Q: A lone phenylalanine is the only aromatic residue in this mostly helical site on GrpE, a nucleotide exchange factor from Lactobacillales.

The target sequence is: ISNIQKRNAKERQDAAKYRSQSLAQNLLNVIDNLERAIASPSESEDAQNLKKGIEMVYESFLYALKEEGIEEIDALDQPFDPTLHHAVQTVPVEEGQEADLVVQVYQKGYKLKDRVLRPAMVIVSQ

The starting design, a 67-residue minibinder, is: SESTKEIIRQILEPMEYILDEAKKEKEEELEDDDEDGDDDEDEIRILENIIRLLEDRIEDIKEVLDS

In silico complex, binder last:
């Protein structure tokens, strides 16, 4: 009986973890759309004011995700780590610069606690 | 401009979809609500935080669009 109760508790914990992961993955699409809207060209003051409002919403999203255990993966100026980063391009090493360093983040990556939801898409020195 | 507002409106649709999904998950957890002496309370709390986040941010976006 005790082993059965422990197994049932673990199954409920696993289900909750996967539901949170599914919701978090869907929220990454919202984050990408917010970033796209912020980055889009705007010519009018009205469009710039709208984008400032959306930027505040974007920051609030990131803050709330962090409270739930979803954090941006450290990438810029870090050693390339294939468990966290995905290199989409390489550039030549500059003088005095080390090889295998992330020199640019093309798309932000996120992790849920210890699980990578999406790697950071990066440009690496070689 | 209207094109910028349209881009912003397109962000609302997936947000409202995710909100509806979170509410459905919470309702399903509450229907299965018997004794909550373990981690089930934490799952409902996570769903409530996601719901609150989405409701607040959807309202903020709508206010930006209506200004």
């Amino acid at each position: 009986i005790s082993n059965i109760q422990k197994r049932n508790a673990k199954e409920r914990q696993d289900a909750a973890k996967y539901r949170s992961q599914s919701l978090a993955q869907n929220l990454l699409n919202v984050i990408d759309n917010l970033e796209r809207a912020i980055a889009s060209p705007s010519e009018s003051e009205d469009a710039q004011n709208l984008k400032k409002g959306i930027e505040m919403v974007y920051e609030s999203f990131l803050y709330a995700l962090k409270e739930e255990g979803i954090e941006e993966i450290d990438a810029l100026d870090q050693p390339f780590d294939p468990t966290l980063h995905h290199a989409v391009q390489t550039v030549p090493v500059e003088e005095g610069q080390e090889a295998d360093l992330v020199v640019q983040v093309y798309q932000k990556g996120y992790k849920l606690k210890d699980r990578v939801l999406r790697p950071a898409m990066v440009i690496v020195s070689q | 401009s209207e094109s910028t507002k349209e881009i912003i409106r397109q962000i609302l649709e997936p947000m409202e979809y995710i909100l509806d999904e979170a509410k459905k998950e919470k309702e399903e957890e509450l229907e299965d609500d018997d004794e909550d002496g373990d981690d089930d309370e934490d799952e409902i709390r996570i769903l409530e935080n996601i719901i609150r986040l989405l409701e607040d941010r959807i309202e903020d976006i709508k206010e930006v669009l209506d200004s």

What is the evidence for how each swap fares?

A: All the structures and effects on binding come from a predictive model, with no laboratory measurement behind them. Each round is compared with the incumbent, the best design so far.

Q: Would E to D at position 29 and L to K at position 47 give me a better binder?

A: No, a roughly equivalent one is predicted. The starting design has no reliable placement on the target, so there are no old contacts to compare. D29, in the binder's first helix, finds no steady partner, and K47, in the second, only grazes target S20. The start remains the incumbent.

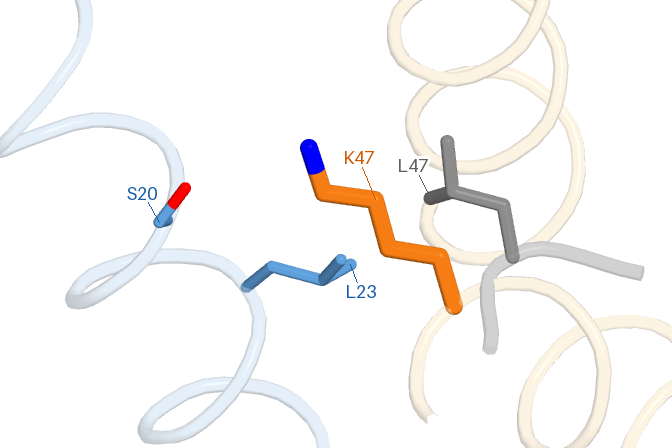
L to K at position 47 is shown near target S20 and L23, with the old side chain gray, the new one orange and target residues blue. In every panel, a dashed line is a polar contact in that particular model; the text follows the consensus of the predictions, so the two can differ.

Q: What do E to N at position 25 and E to F at position 28 do to affinity?

A: They raise predicted affinity, and both first-helix swaps are kept. N25 hydrogen-bonds to target R19 and rests against it, while F28 has no steady contact yet. An amide oxygen suits an arginine partner, but neither swap is tested alone.

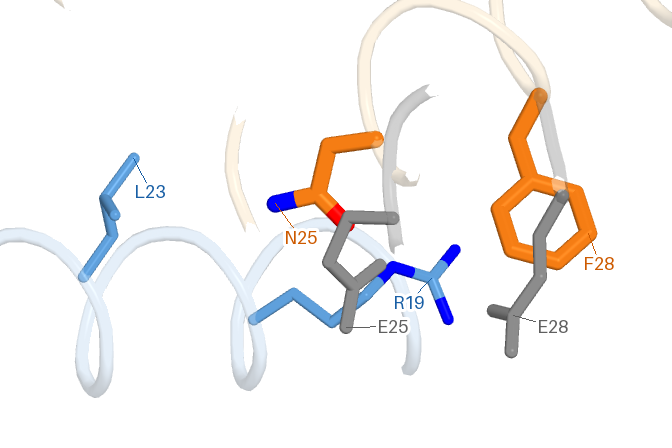
E to N at position 25 and E to F at position 28 appear with target R19 and L23.

Q: Tighter, looser or the same with T to V at position 4 and N to G at position 49?

A: Tighter in the model, so both carry forward. T4 lies against target A47 and L50, whereas V4 keeps just L50, plausibly a good match for a nonpolar side chain. On the second helix, G49 gives up the hydrogen bond from N49 to target E68. Binder N25 stops packing against target R19, but binder E43 gains target A16, K17 and a salt bridge to R115, which may compensate.

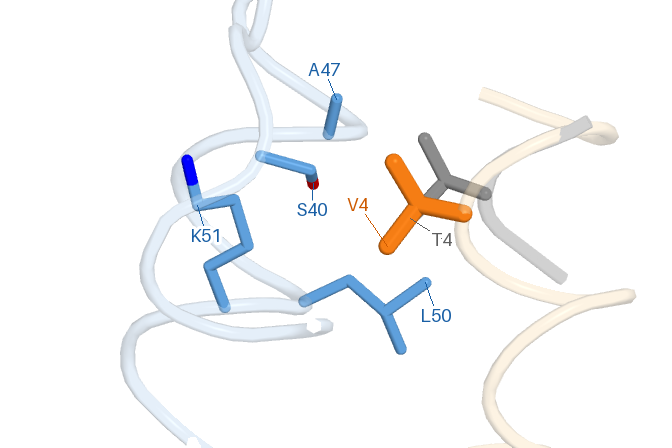
T to V at position 4 appears with target S40, A47, L50 and K51.

Q: Is binding preserved with I to L at position 8 and D to E at position 34?

A: No, predicted binding falls sharply, and the incumbent stays. L8 meets target L50 and I54 just as I8 does, and binder position 34 has no steady contact either way. Over on the second helix, D60 loses target V57 and V64 loses target I54, so leucine's different branching may disturb how the helices sit.

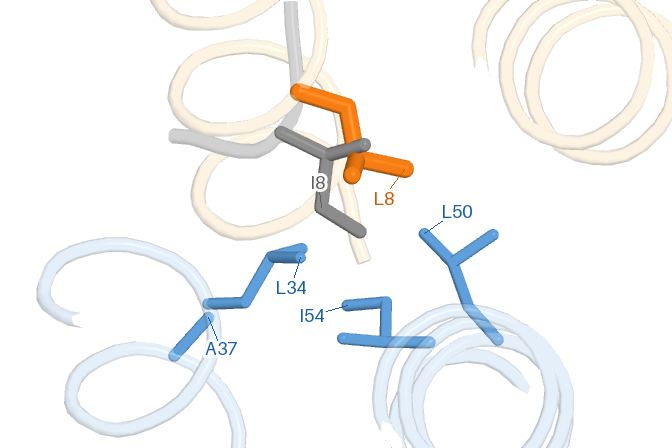
I to L at position 8 appears with target L34, A37, L50 and I54.

Q: Do E to L at position 43 and I to L at position 50 improve on the incumbent?

A: No, these second-helix swaps are a predicted step backward and are dropped. L43 cannot make the hydrogen bond to target S20 or the salt bridge to target R115 that E43 provides. The new leucine at 50 trades target A24 for L23 and keeps L27, while binder I18 and L54 both lose target L27. Either swap could be responsible.

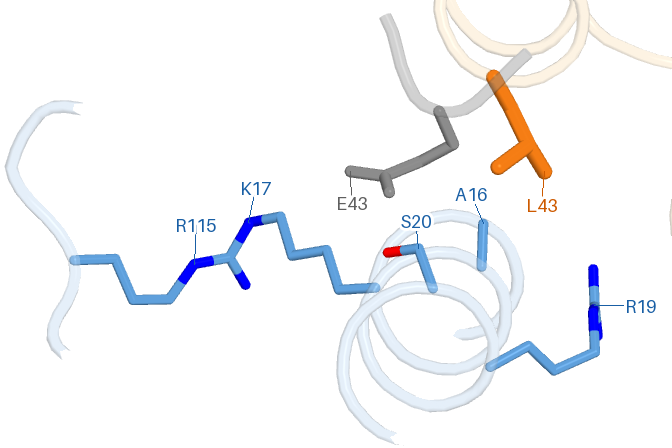
E to L at position 43 appears with target A16, K17, S20 and R115.

Q: Would R to Q at position 52 and R to D at position 57 make a better binder?

A: No, a far worse one is predicted, and it cannot be placed reliably. In the incumbent's second helix, R52 forms a salt bridge with target E68, and R57 lies against target S60 and F61, the lone phenylalanine. Glutamine lacks the charge, and aspartate probably lacks the reach.

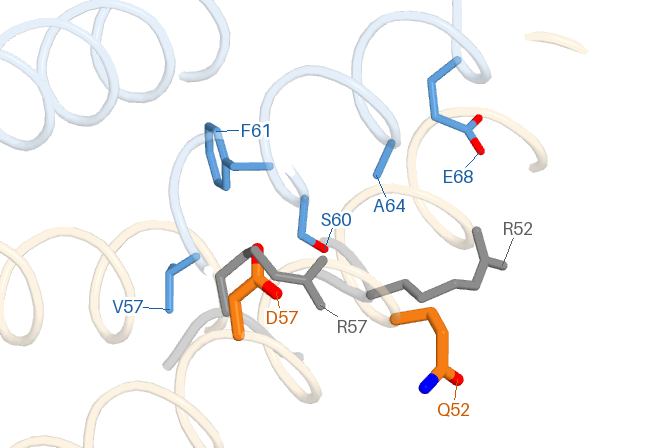
R to Q at position 52 and R to D at position 57 appear with target S60, F61 and E68.

Q: What happens to affinity with R to Y at position 52, again with R to D at position 57?

A: Computed affinity drops steeply, again with no dependable placement, so both arginines stay. Tyrosine cannot replace the salt bridge either. The shared aspartate is a suspect, but both variants also remove R52.

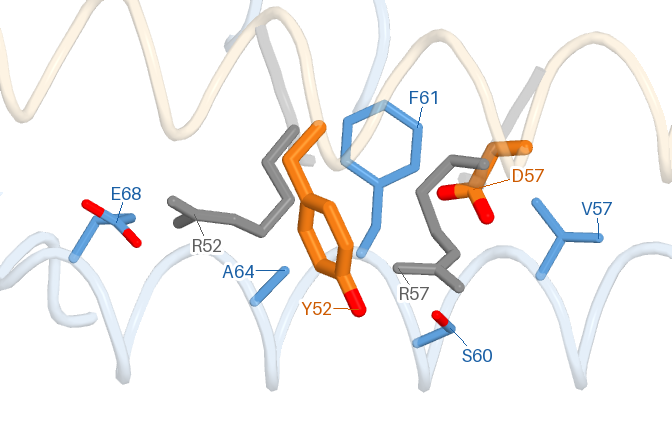
R to Y at position 52 and R to D at position 57 appear with target S60, F61 and E68.

Q: What is the verdict on I to A at position 18 and I to V at position 61?

A: Much tighter by prediction, making a new incumbent. I18 presses on target N26 and L27, which A18 only brushes, and V61 keeps the contacts of I61 with target I54 and V57. Along the first helix, V4, I11 and P14 gain target A47, I54 and N33 respectively, though binder M15 and E43 lose some packing. Less bulk may let the helices settle better.

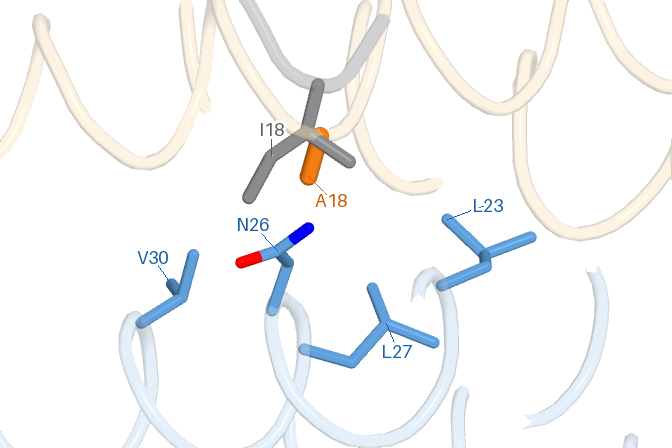
I to A at position 18 appears with target L23, N26, L27 and V30.

Q: Does binding survive I to Q at position 7 and E to L at position 35?

A: Yes, it is essentially preserved in the model, though neither swap is adopted. Q7 exchanges packing on target A37 for a hydrogen bond to target S40, perhaps an even trade. Position 35 has no lasting contact before or after.

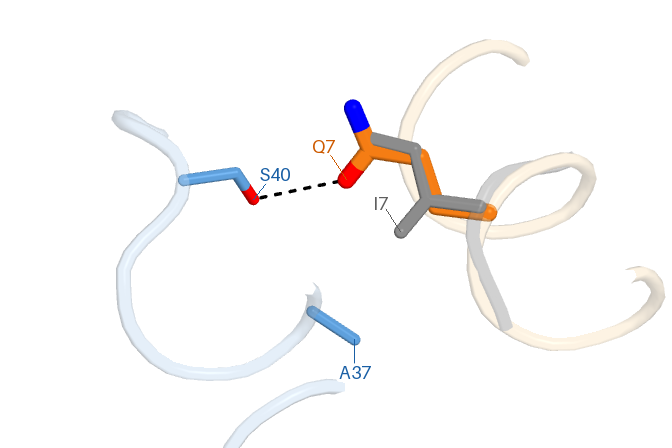
I to Q at position 7 appears with target A37 and S40.

Q: Is I to L at position 8 with Y to F at position 17 an improvement?

A: No, it is a large predicted step backward. L8 retains target L50 and I54, and F17 retains target N26, yet the contacts recently gained by binder V4, I11 and P14 vanish. A second rejected variant carrying L8 suggests that isoleucine's shape matters, without isolating it.

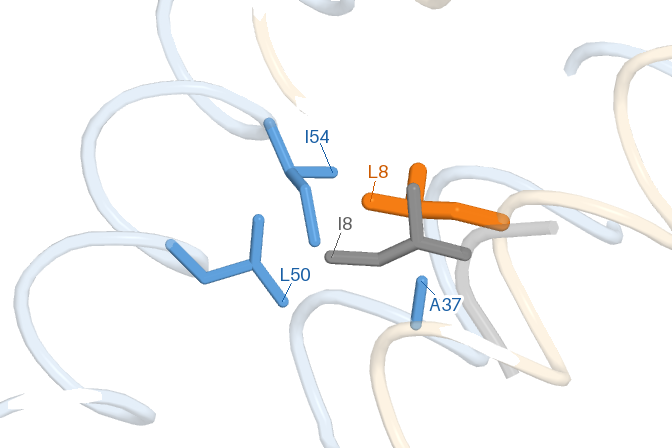
I to L at position 8 appears with target A37, L50 and I54.

Q: Would I get a better binder from D to Y at position 33, L to F at position 53, D to E at position 60 and V to A at position 64?

A: No, a much worse one is expected, so none is kept. Binder V64 covers target L50, G53 and I54, whereas alanine scarcely reaches L50, which binder V4 and K5 also lose. F53 keeps target F61 and A64 but trades L65 for S60. Contacts at positions 33 and 60 stay absent or faint, so disrupted nonpolar packing is the likelier cause.

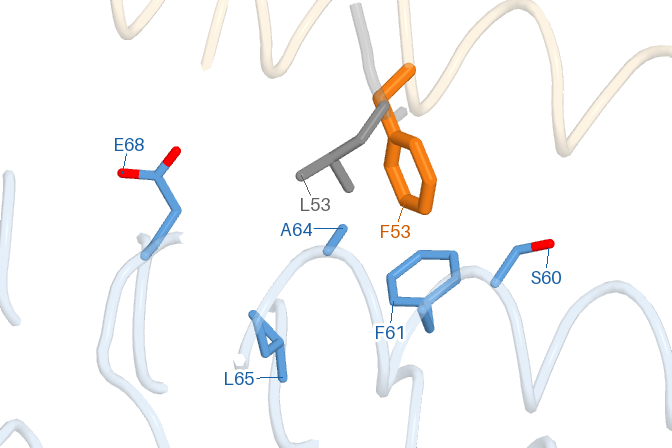
L to F at position 53 appears with target S60, F61, A64 and L65.

Q: How does affinity respond to I to M at position 8, Y to F at position 17, E to Q at position 29 and V to A at position 64?

A: Predicted affinity is greatly reduced, and the incumbent holds. Binder M8 and A64 both lose target I54 and only skim target L50, which probably leaves that patch poorly covered. F17 still meets target N26, and position 29 stays marginal. Binder N25 also loses its hydrogen bond to the backbone of target R19.

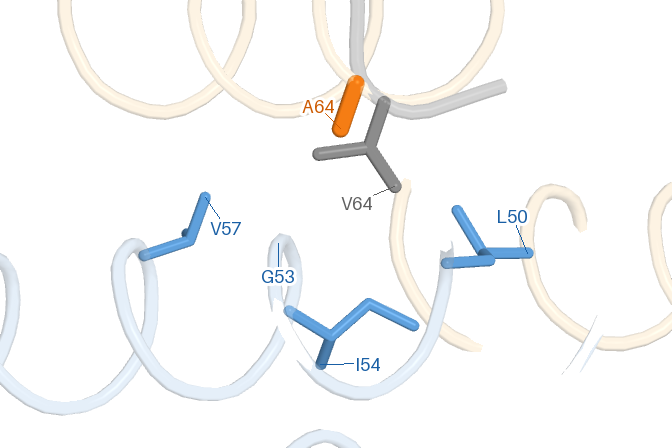
V to A at position 64 appears with target L50, G53, I54 and V57.

Q: Tighter, looser or the same with P to Q at position 14, L to I at position 53, D to M at position 60 and D to A at position 66?

A: Tighter, as modelled, and all four carry forward. Q14 hydrogen-bonds to target N33 where proline only packs, and removing proline may steady the first helix. I53 keeps target F61, A64 and L65 and adds E68. M60 lies across target V57 and S60, where aspartate hardly reaches V57, and A66 has no steady partner. Binder E21 and R57 gain hydrogen bonds to target L23 and S60 respectively, though some packing is lost elsewhere. No single swap can take the credit.

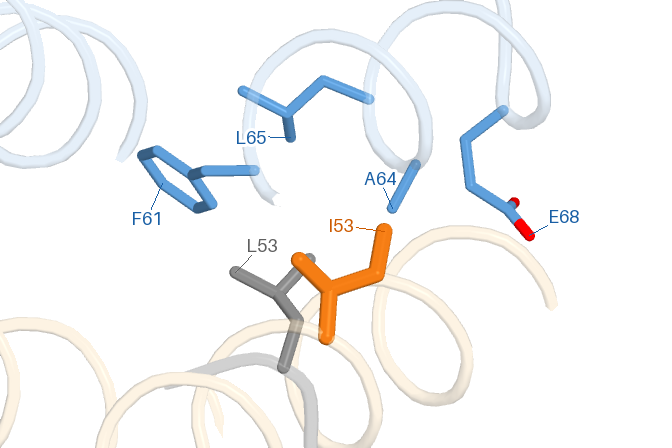
L to I at position 53 appears with target F61, A64, L65 and E68.

Q: Is binding preserved with D to Y at position 32 and I to V at position 50?

A: Yes, predicted binding is about level, and the incumbent stays. V50 reaches target L27 as I50 does, so the extra carbon seems dispensable. D32 grazes target R12 and R19, and Y32 grazes just R12.

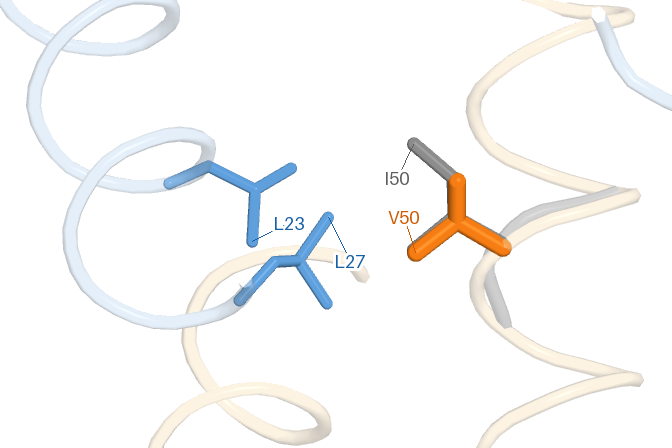
I to V at position 50 appears with target L23 and L27.

Q: Do M to E at position 60 and V to F at position 61 beat the incumbent?

A: No, they are computed to be on par and are not kept. E60 largely surrenders methionine's packing on target V57 and S60, while the new phenylalanine adds target L34 and I54 to valine's contact with V57. Gains and losses may cancel.

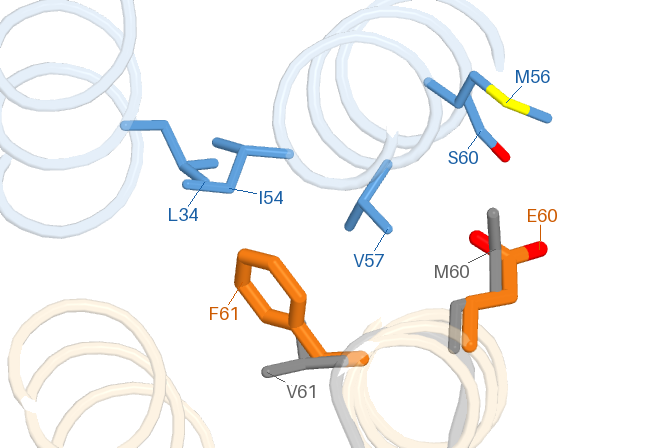
M to E at position 60 and V to F at position 61 appear with target L34, I54, V57 and S60.

Q: Would ordering S to L at position 1 with M to T at position 15 get me a better binder?

A: No, the prediction is far worse, and both are dropped. At the binder's tip, L1 settles on target D46 and L50, which serine only brushes. T15, however, barely reaches target V30, where M15 packs, and binder Y17 and E21 lose contacts with target N26 and S22 respectively. Short, polar threonine may fit poorly, though L1 could contribute.

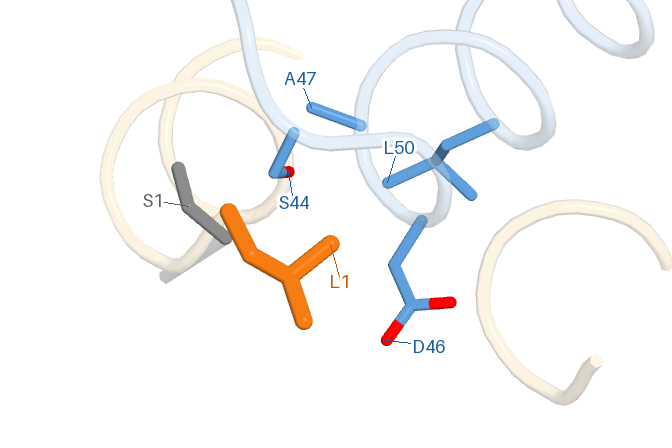
S to L at position 1 appears with target S44, D46, A47 and L50.

Q: What do S to R at position 1 and I to V at position 11 do to affinity?

A: They leave predicted affinity about where it is, so the incumbent stands. R1 has no steady contact, and V11 keeps isoleucine's partners, target N33 and L34. Other shifts may balance out: binder E2 gains a salt bridge to target R36, for instance, while binder V64 loses target I54.

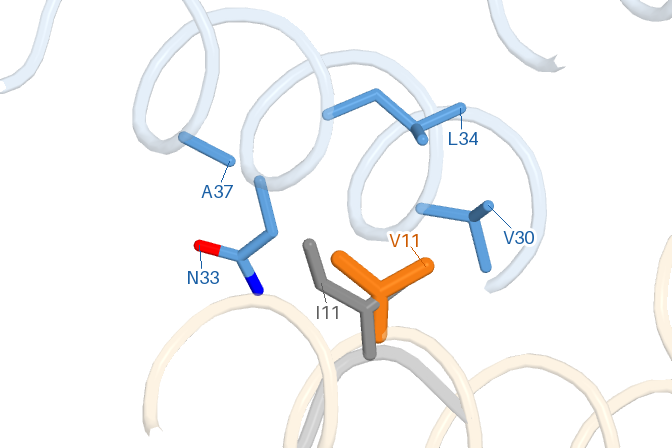
I to V at position 11 appears with target V30, N33, L34 and A37.

Q: Which design comes out best overall?

A: The one from round 13, predicted to bind far better than the start, with a confidently modelled interface. It carries the new residues V4, Q14, A18, N25, F28, G49, I53, M60, V61 and A66.

Its sequence is: SESVKEIIRQILEQMEYALDEAKKNKEFELEDDDEDGDDDEDEIRILEGIIRILEDRIEMVKEVLAS

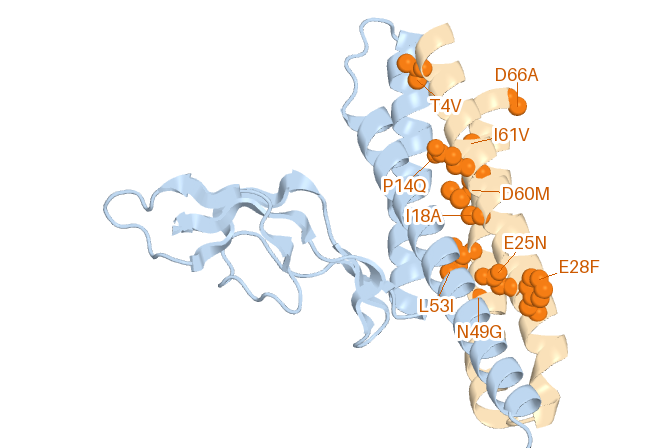
The final complex shows the target in pale blue and the binder in pale orange, with side chains that differ from the start as orange spheres.

Q: So what does this target want from a binder?

A: The predictions favor a fitted nonpolar face across both helices. Branched side chains at binder positions 4, 8 and 64 cover the patch around target L50 and I54, and methionine at 15 meets target V30. Aliphatic residues at 50, 53 and 54 cover target L27 and F61, with a small residue at 18.

They also favor polar partners around that face: binder Q14 for target N33, E21 for target S22 and N26, N25 for target R19, R52 for target E68, and R57 for target S60. Positions 7, 11, 50 and 61 appear to tolerate some variation.

They disfavor replacing I8, shrinking M15 or V64, removing the arginines at 52 and 57 together, and putting leucine at 43 and 50. Each of those warnings rests on swaps made in combination.